A tyrosine on one of the target's strands stood out in a site otherwise rich in acidic side chains, with helices 2 and 4 of the starting binder resting against it. The target was a DUF4303 domain-containing protein from Thermoactinomycetaceae, and the binder was a 74-residue minibinder.

Target sequence: MDEKMKLQIIEAINKNKDTVIDRFRFMFQYPFHPDATFILLEVDGYSGDFGISVTQMSGWGRQLNTNAHGEDDSDLAGFIFHIYDNIDQDESEIVEDDELVEEIDEFAKDYLVTFFKKCFDEAGGKQSKIPYYLFYPNSGDAYDLLNDKWTYPQ

Starting binder sequence: PSEKMLQLYDKKLNTGDVTISDLVLILTASKLSGTEQGQKLFEKTQKFVAENRTEEETEKINKIAELKVKRELR

The two are predicted to dock like this:
């Protein structure tokens, strides 16, 4: 994977900056369930497409579905990234090249940590009372956006 | 994909403001779900694509989604 393609992937992610910052600002004012001790941003990827859910948690494996007012928490929503959008190569050719897909996925996962951390901080996340974890379920690693450290939950 | 992700995708589809990349993602994720919710979203999305995209775009969307599903199931 050459430097041009790396820049194209970075740009496809960065174009979402203002949206992600606005969503974090929304979350920082959200009336989370009183039992919520952290927020989980769970990454789910499909060959260049990433869906990221936002979930209230009272413990690892203990999901909450309602807010402080007893309302459904669907307004927390999530994020969608299309990292192939700016690549000059045909998407079907990329997807059929297993080595390339994996190389892009590793690069994008690493960059998403940097990107989300930057957005989290810019949105005022250092003032948050609870941690937000960017979680990669395949590896089991979680990055703590509030405390700036990798964690491996059990 | 989780129930929350399928709900997000369904909400996005309902806006009608979806790109080709969005449609590929929704078809891929809903097919891989293995749930009734996923199957319903898959069928709904297929219908949306057929009604709102050209034949050429529809063939491209379906081809790429099928490739991604096949890769994930290997």
């Amino acid at each position: 994977m050459d430097e041009k393609m790396k820049l194209q992937i970075i740009e496809a992610i960065n174009k979402n900056k203002d949206t992600v910052i606005d969503r974090f600002r929304f979350m920082f004012q959200y009336p989370f369930h009183p039992d919520a001790t952290f927020i989980l941003l769970e990454v789910d990827g499909y060959s260049g497409d990433f869906g990221i859910s936002v979930t209230q948690m009272s413990g690892w494996g203990r999901q909450l579905n309602t807010n402080a007012h007893g309302e459904d928490d669907s307004d927390l929503a999530g994020f969608i990234f299309h990292i192939y959008d700016n690549i000059d190569q045909d998407e079907s050719e990329i997807v059929e090249d297993d080595e390339l897909v994996e190389e892009i996925d590793e690069f994008a996962k690493d960059y998403l940590v940097t990107f989300f951390k930057k957005c989290f901080d810019e949105a005022g996340g250092k003032q948050s009372k609870i941690p937000y974890y960017l979680f990669y379920p395949n590896s089991g690693d979680a990055y703590d956006l509030l405390n700036d450290k990798w964690t491996y939950p059990q | 994909p989780s129930e929350k992700m399928l709900q997000l995708y369904d909400k996005k589809l309902n806006t009608g403001d979806v790109t080709i990349s969005d449609l590929v993602l929704i078809l891929t994720a809903s097919k891989l779900s293995g749930t009734e919710q996923g199957q319903k979203l898959f069928e709904k999305t297929q219908k949306f694509v057929a009604e709102n995209r050209t034949e050429e775009e529809t063939e491209k969307i379906n081809k790429i989604a099928e490739l991604k599903v096949k890769r994930e199931l290997r």

All structures and outcomes here were computed, and none reflects a measured affinity.

At the start, binder helix 1 lay across the target's strands around G51 to S53 and I80. Helix 2 ran from target H82 to the tyrosine, Y46, while helix 4 faced an acidic stretch of the target from E91 to E102. Each variant was made by mutating the template, meaning the best binder so far, and was judged against it. Mutations were carried forward only when the variant improved on the template.

## Variant 1: D22H

Relative to the template, D22H made the design a far poorer predicted binder. Binder D22, in helix 2, had been hydrogen bonded to target H82, including through the backbone. Histidine still lay against H82 but lost that bonding, which suggested that contact alone could not replace the polar pairing of a short carboxylate.

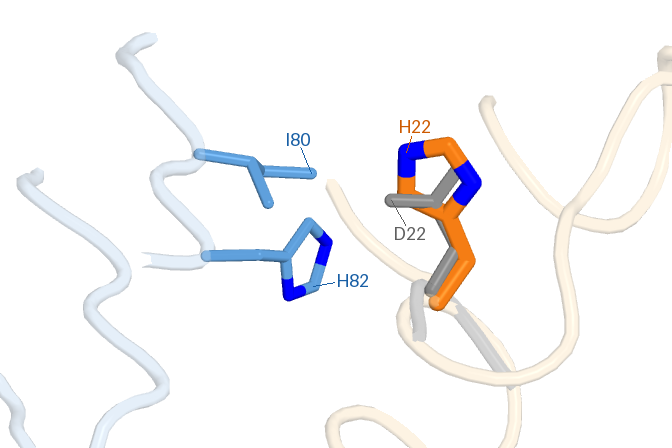
D22H beside target I80 and H82, with the old side chain in gray, the new one in orange and target residues in blue. Each close-up shows one of several predicted models, with close polar atoms joined by dashes; the text follows the consensus of the predictions, so the two can differ.

## Variant 2: K68A and E72S

Together, K68A and E72S seemed to hurt predicted binding badly. In helix 4, binder K68 had formed salt bridges with target D49 and E91, bonded to the S47 backbone and leaned on V95. Alanine merely grazed S47, and serine at binder position 72 kept little of the contact with target Y46. A new salt bridge from binder K63 to target E96 did not compensate. Losing the lysine was the likelier cause, although this variant could not separate the mutations.

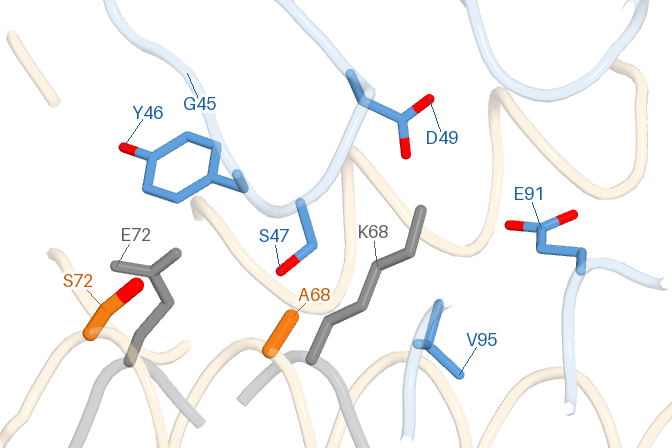
K68A and E72S with target Y46, S47, D49, E91 and V95.

## Variant 3: T19Y

T19Y amounted to a downgrade in modelled binding. Binder T19, in a loop, had only brushed target H82, and tyrosine found no lasting partner. The backbone hydrogen bond between binder D22 and target H82 also disappeared, so the bulky ring may have disturbed the neighboring start of helix 2.

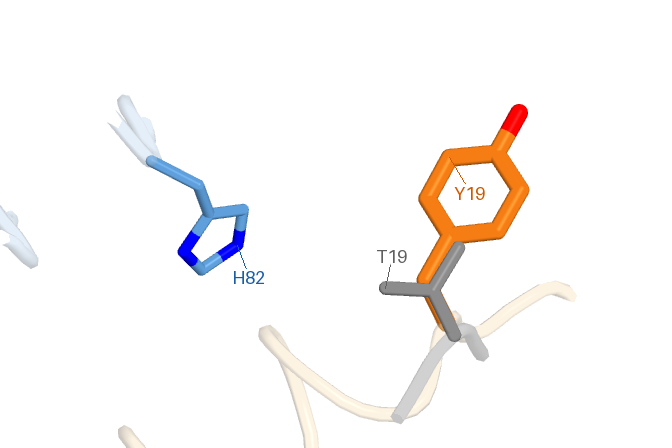
T19Y near target H82.

## Variant 4: K68F and R71K

K68F with R71K was predicted to leave the binder holding the target less tightly. Phenylalanine settled against target S47, Y84, E91 and V95, but could not reproduce the lysine's polar bonds. At binder position 71, lysine kept the contact with target V101 and lost the arginine's salt bridges to D98 and E102. Nonpolar contact was apparently a poor exchange for charge pairing on this acidic surface.

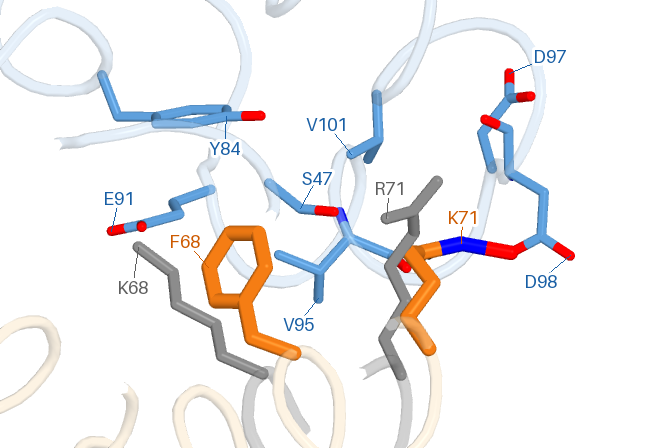
K68F and R71K among target S47, Y84, E91, V95, D98 and V101.

## Variant 5: L67M and R74K

Predicted affinity after L67M and R74K stayed near that of the template. Methionine in helix 4 retained the leucine's contacts with target S92 and E96 and added V95, while lysine at the binder's C-terminus preserved the salt bridge to target D98. Both mutations conserved the existing chemistry, and neither was carried forward.

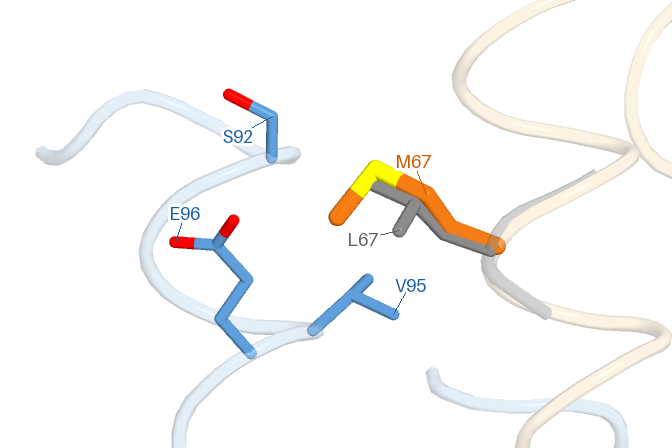
L67M beside target S92, V95 and E96.

## Variant 6: L25R and I64H

Compared with the template, L25R and I64H gave a much poorer binder in the prediction. Binder L25, in helix 2, had nestled among target Y46, D49, I80 and H82. Arginine gave up I80 and H82 and formed a salt bridge with target D44, while binder T28 and A29 came away from target Y46. In helix 4, histidine only skimmed target E91, where the isoleucine had rested. The new salt bridge may have come at the cost of the seating of helix 2, but either mutation could have contributed.

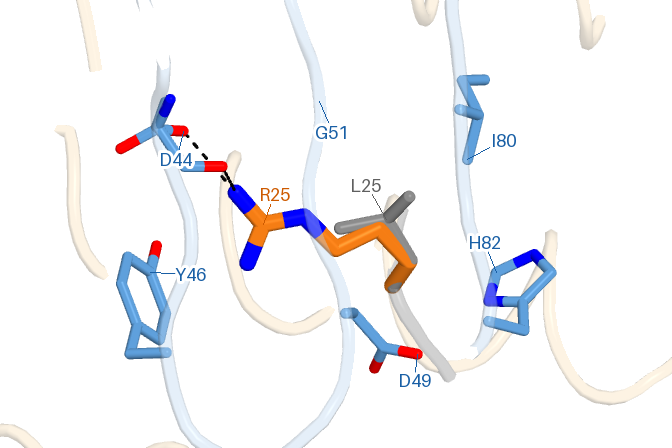
L25R among target D44, Y46, D49, I80 and H82.

## Variant 7: L67H and K68L

The L67H and K68L pair appeared to do great harm to computed binding. Leucine at binder position 68 still touched target S47 and V95, but lacked the amino group that had engaged D49, E91 and the S47 backbone. A hydrogen bond from the histidine to the target V95 backbone and a salt bridge from binder K60 to target D90 did not rescue the variant. Imitating only the lysine's hydrocarbon stem seemed insufficient.

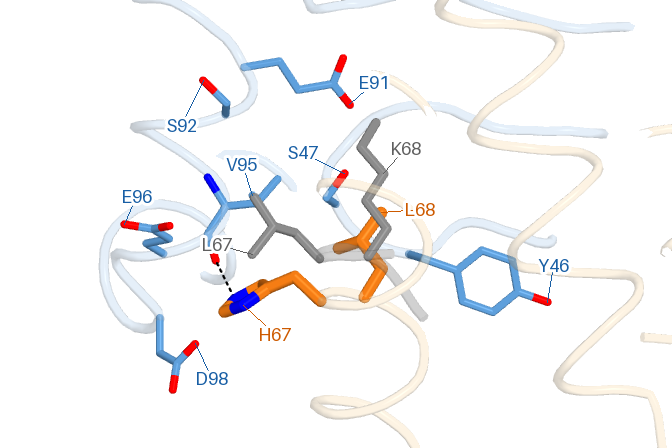
L67H and K68L with target S47, E91, S92, V95 and E96.

## Variant 8: K4A

K4A was best read as neutral for predicted binding. Binder K4, in helix 1, had contacted target Q63 and formed a salt bridge with D73, whereas alanine made only glancing contact with S53, T55 and Q63. That salt bridge apparently contributed little, as often happens when water competes for the charges.

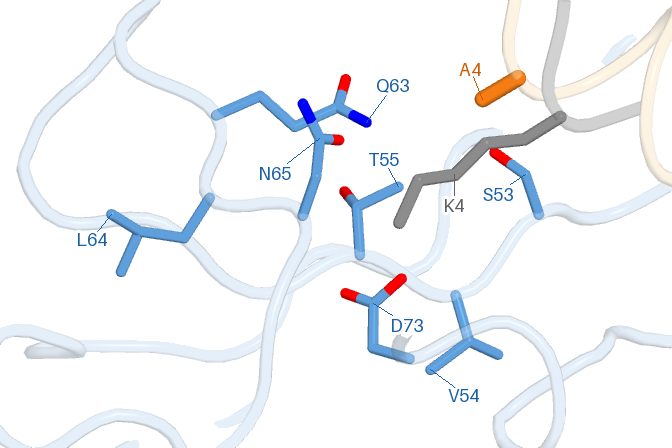
K4A near target S53, T55, Q63 and D73.

## Variant 9: P1Y and R71W

P1Y with R71W was expected to loosen the binder's hold. The binder's first residue was marginal to the interface as either proline or tyrosine. Tryptophan at position 71 lay against target D98, V101 and E102 and hydrogen bonded to D98, but a neutral ring could not keep the salt bridges. Their loss was a plausible cause, though R71W was not tested alone.

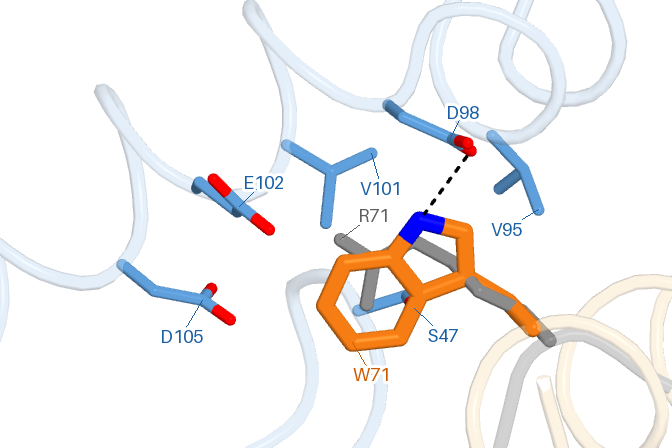
R71W beside target D98, V101 and E102.

## Variant 10: L32Q

Following L32Q, computed affinity was roughly maintained. Glutamine in helix 2 rested against target Y46 as leucine had, and binder P1 also came into contact with that tyrosine. This position seemed able to accept a polar side chain that still reached Y46.

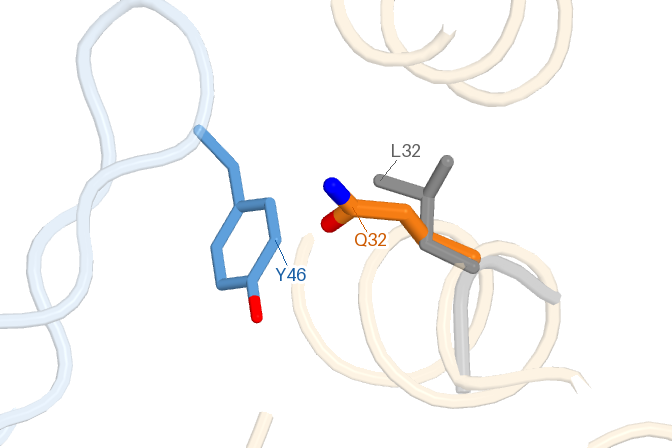
L32Q next to target Y46.

## Variant 11: E72A

Against the template, E72A produced an about equivalent predicted binder. Binder E72 had touched target Y46, and alanine made no persistent contact, so the interaction looked dispensable. This also pointed toward K68A as the source of the large loss in variant 2, with the caveat that position 72 had been serine there.

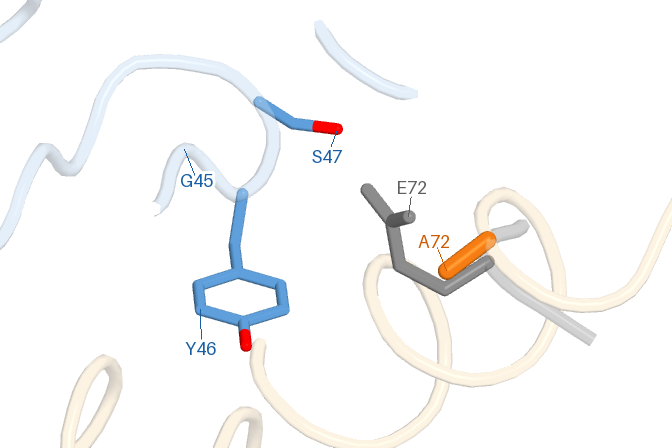
E72A near target G45, Y46 and S47.

## Variant 12: T15S and T28V

T15S and T28V together seemed to do next to nothing to modelled binding. Binder position 15, in helix 1, had no stable target contact before or after. In helix 2, valine is close to threonine in shape and kept the contact with target Y46, suggesting that the hydroxyl was not needed.

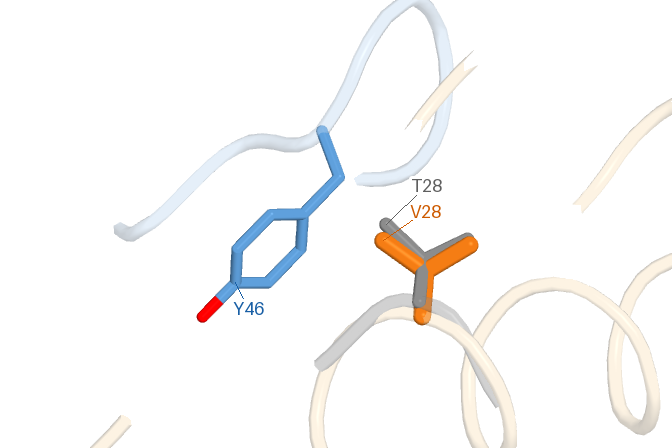
T28V next to target Y46.

## Variant 13: L67Y and K68Q

L67Y with K68Q represented a steep downgrade in predicted binding. Glutamine retained only a contact with target S47, without the lysine's salt bridges, and tyrosine lay against target V95 and E96. Elsewhere, binder R71 lost target E102 and binder L25 lost target I80. A polar but uncharged residue seemed unable to stand in for binder K68, although the bulkier neighbor may have shared the blame.

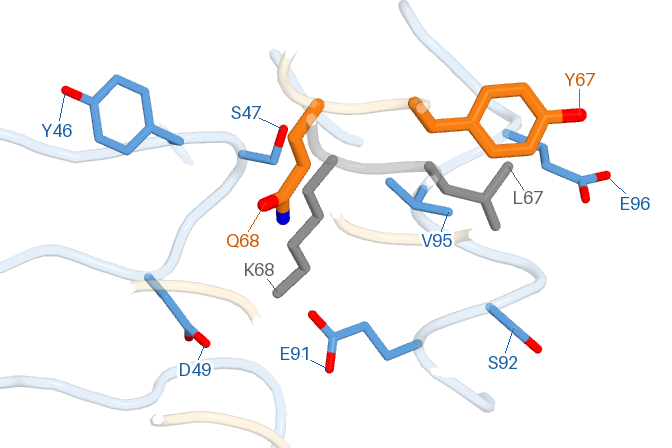
L67Y and K68Q with target S47, D49, E91, V95 and E96.

## Variant 14: Y9F and K68E

In the prediction, Y9F and K68E left the binder attached far less tightly. Phenylalanine in helix 1 kept the contact with target I80 and added G51, a mild change. Glutamate hydrogen bonded to target S47, but put a negative charge where lysine had paired with D49 and E91. Lost attraction, perhaps compounded by repulsion, was the more likely explanation.

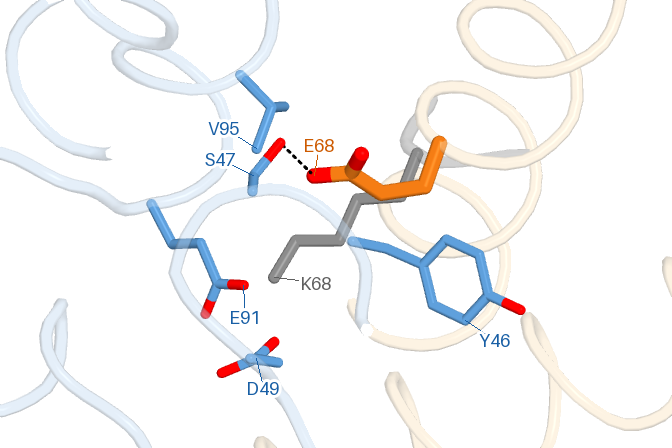
K68E among target Y46, S47, D49, E91 and V95.

## Variant 15: D22E

With the template as reference, predicted affinity fell sharply after D22E. Glutamate kept the charge but lost the hydrogen bonding to target H82 and only brushed I80. Binder S21 also lost its hydrogen bond to target D85, and binder L25 separated from target H82. Taken with D22H, this implied that the position depended on the exact reach and geometry of aspartate.

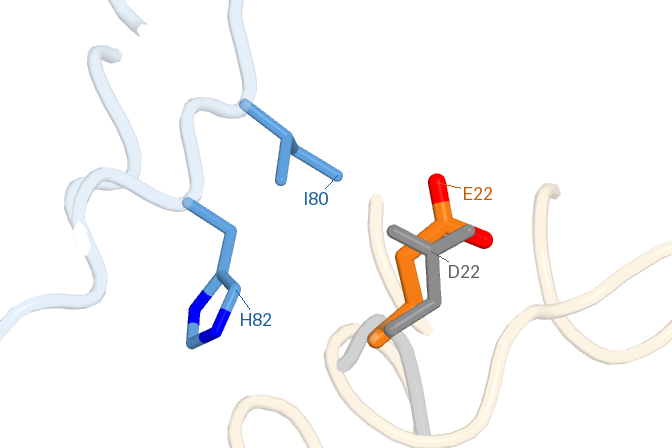
D22E beside target I80 and H82.

## Variant 16: R74H

R74H yielded a binder predicted to be on a par with the template. Histidine gave up the salt bridge to target D98 and found no steady replacement. Chain ends are often mobile, which may explain why keeping this bridge with lysine in variant 5 and losing it here came out alike.

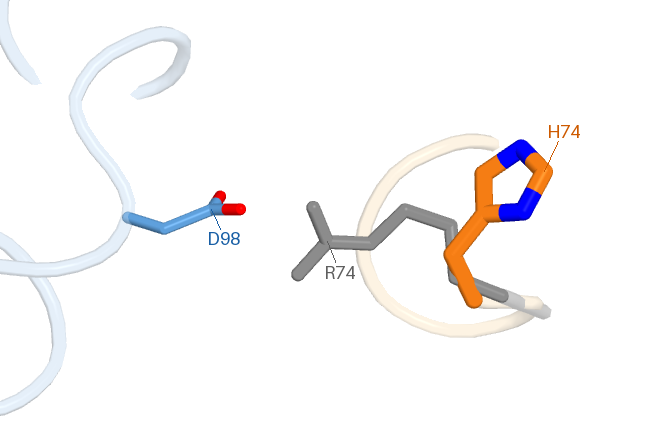
R74H near target D98.

## Variant 17: K4R and M5L

K4R and M5L seemed to help predicted binding, and this variant became the template. Arginine kept the salt bridge to target D73, exchanged the contact with Q63 for S53 and T55, and hydrogen bonded to the V54 backbone. Leucine held the methionine's contacts with target G51, I52 and S53 and added D44. Since K4A had been neutral, the gain plausibly came from a closer fit of helix 1 against the strands rather than from charge alone, but neither mutation could be credited separately.

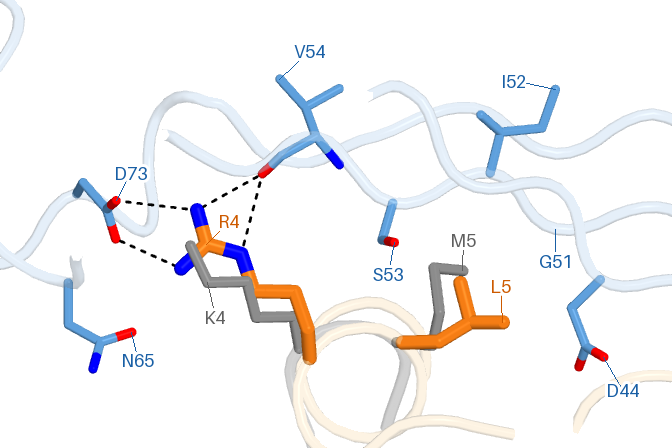
K4R and M5L with target D44, G51, I52, S53, V54 and D73.

## Variant 18: L8F

L8F counted as an upgrade to computed binding and was kept alongside K4R and M5L. In the template, binder L8 in helix 1 had touched target A77 and G78, and phenylalanine extended that contact to F79 and I80. Glycine leaves a strand's surface open, which probably suited a broad, flat ring. Binder R4 gained a hydrogen bond to the target D73 backbone and binder K12 reached target I80, although some contacts were lost, including the bond from binder S21 to target D85.

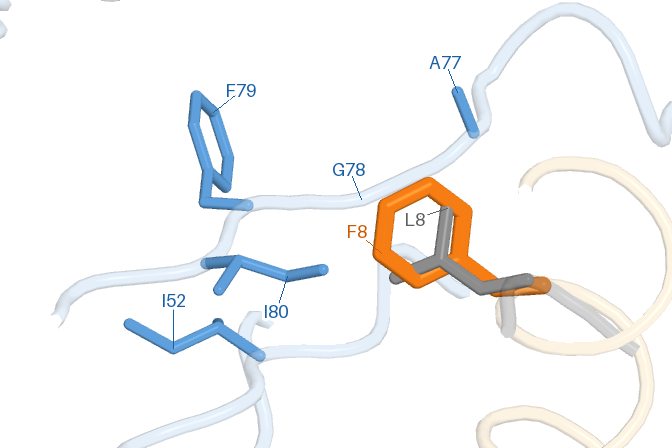
L8F beside target A77, G78, F79 and I80.

## The resulting design

The best design carried K4R, M5L and L8F. It was predicted to bind far better than the starting binder, and its interface was modelled with confidence.

Final binder sequence: PSERLLQFYDKKLNTGDVTISDLVLILTASKLSGTEQGQKLFEKTQKFVAENRTEEETEKINKIAELKVKRELR

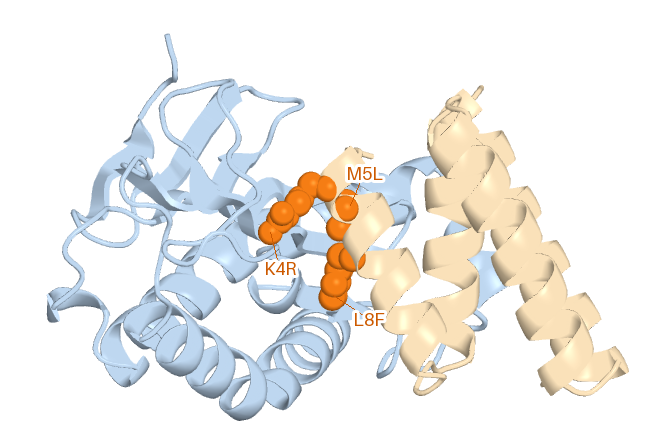
The whole final complex, with the target in pale blue, the binder in pale orange and side chains that differ from the start as orange spheres.

## What the target wanted

The predictions favored a close fit between binder helix 1 and the target's strands. That meant an aromatic ring at binder position 8 over target A77 to I80, together with arginine at 4 and leucine at 5, tested only as a pair, against target G51 to V54 and D73.

In helix 2, they favored aspartate at binder position 22 for hydrogen bonding to target H82, and probably a nonpolar residue at 25 beside target I80. In helix 4, they favored lysine at 68 between target D49 and E91, and arginine at 71 against target D98 and E102. Every variant that replaced binder L25, K68 or R71 fared worse, although each also carried another mutation.

Binder positions 15, 28, 32, 72 and 74 each tolerated a substitution without gaining from it, as did 67 with methionine. The changes to avoid, on these predictions, were a longer or bulkier residue at binder position 22, tyrosine in the loop at 19, and probably a charge at 25 or any exchange of the salt bridges at 68 and 71 for neutral contacts.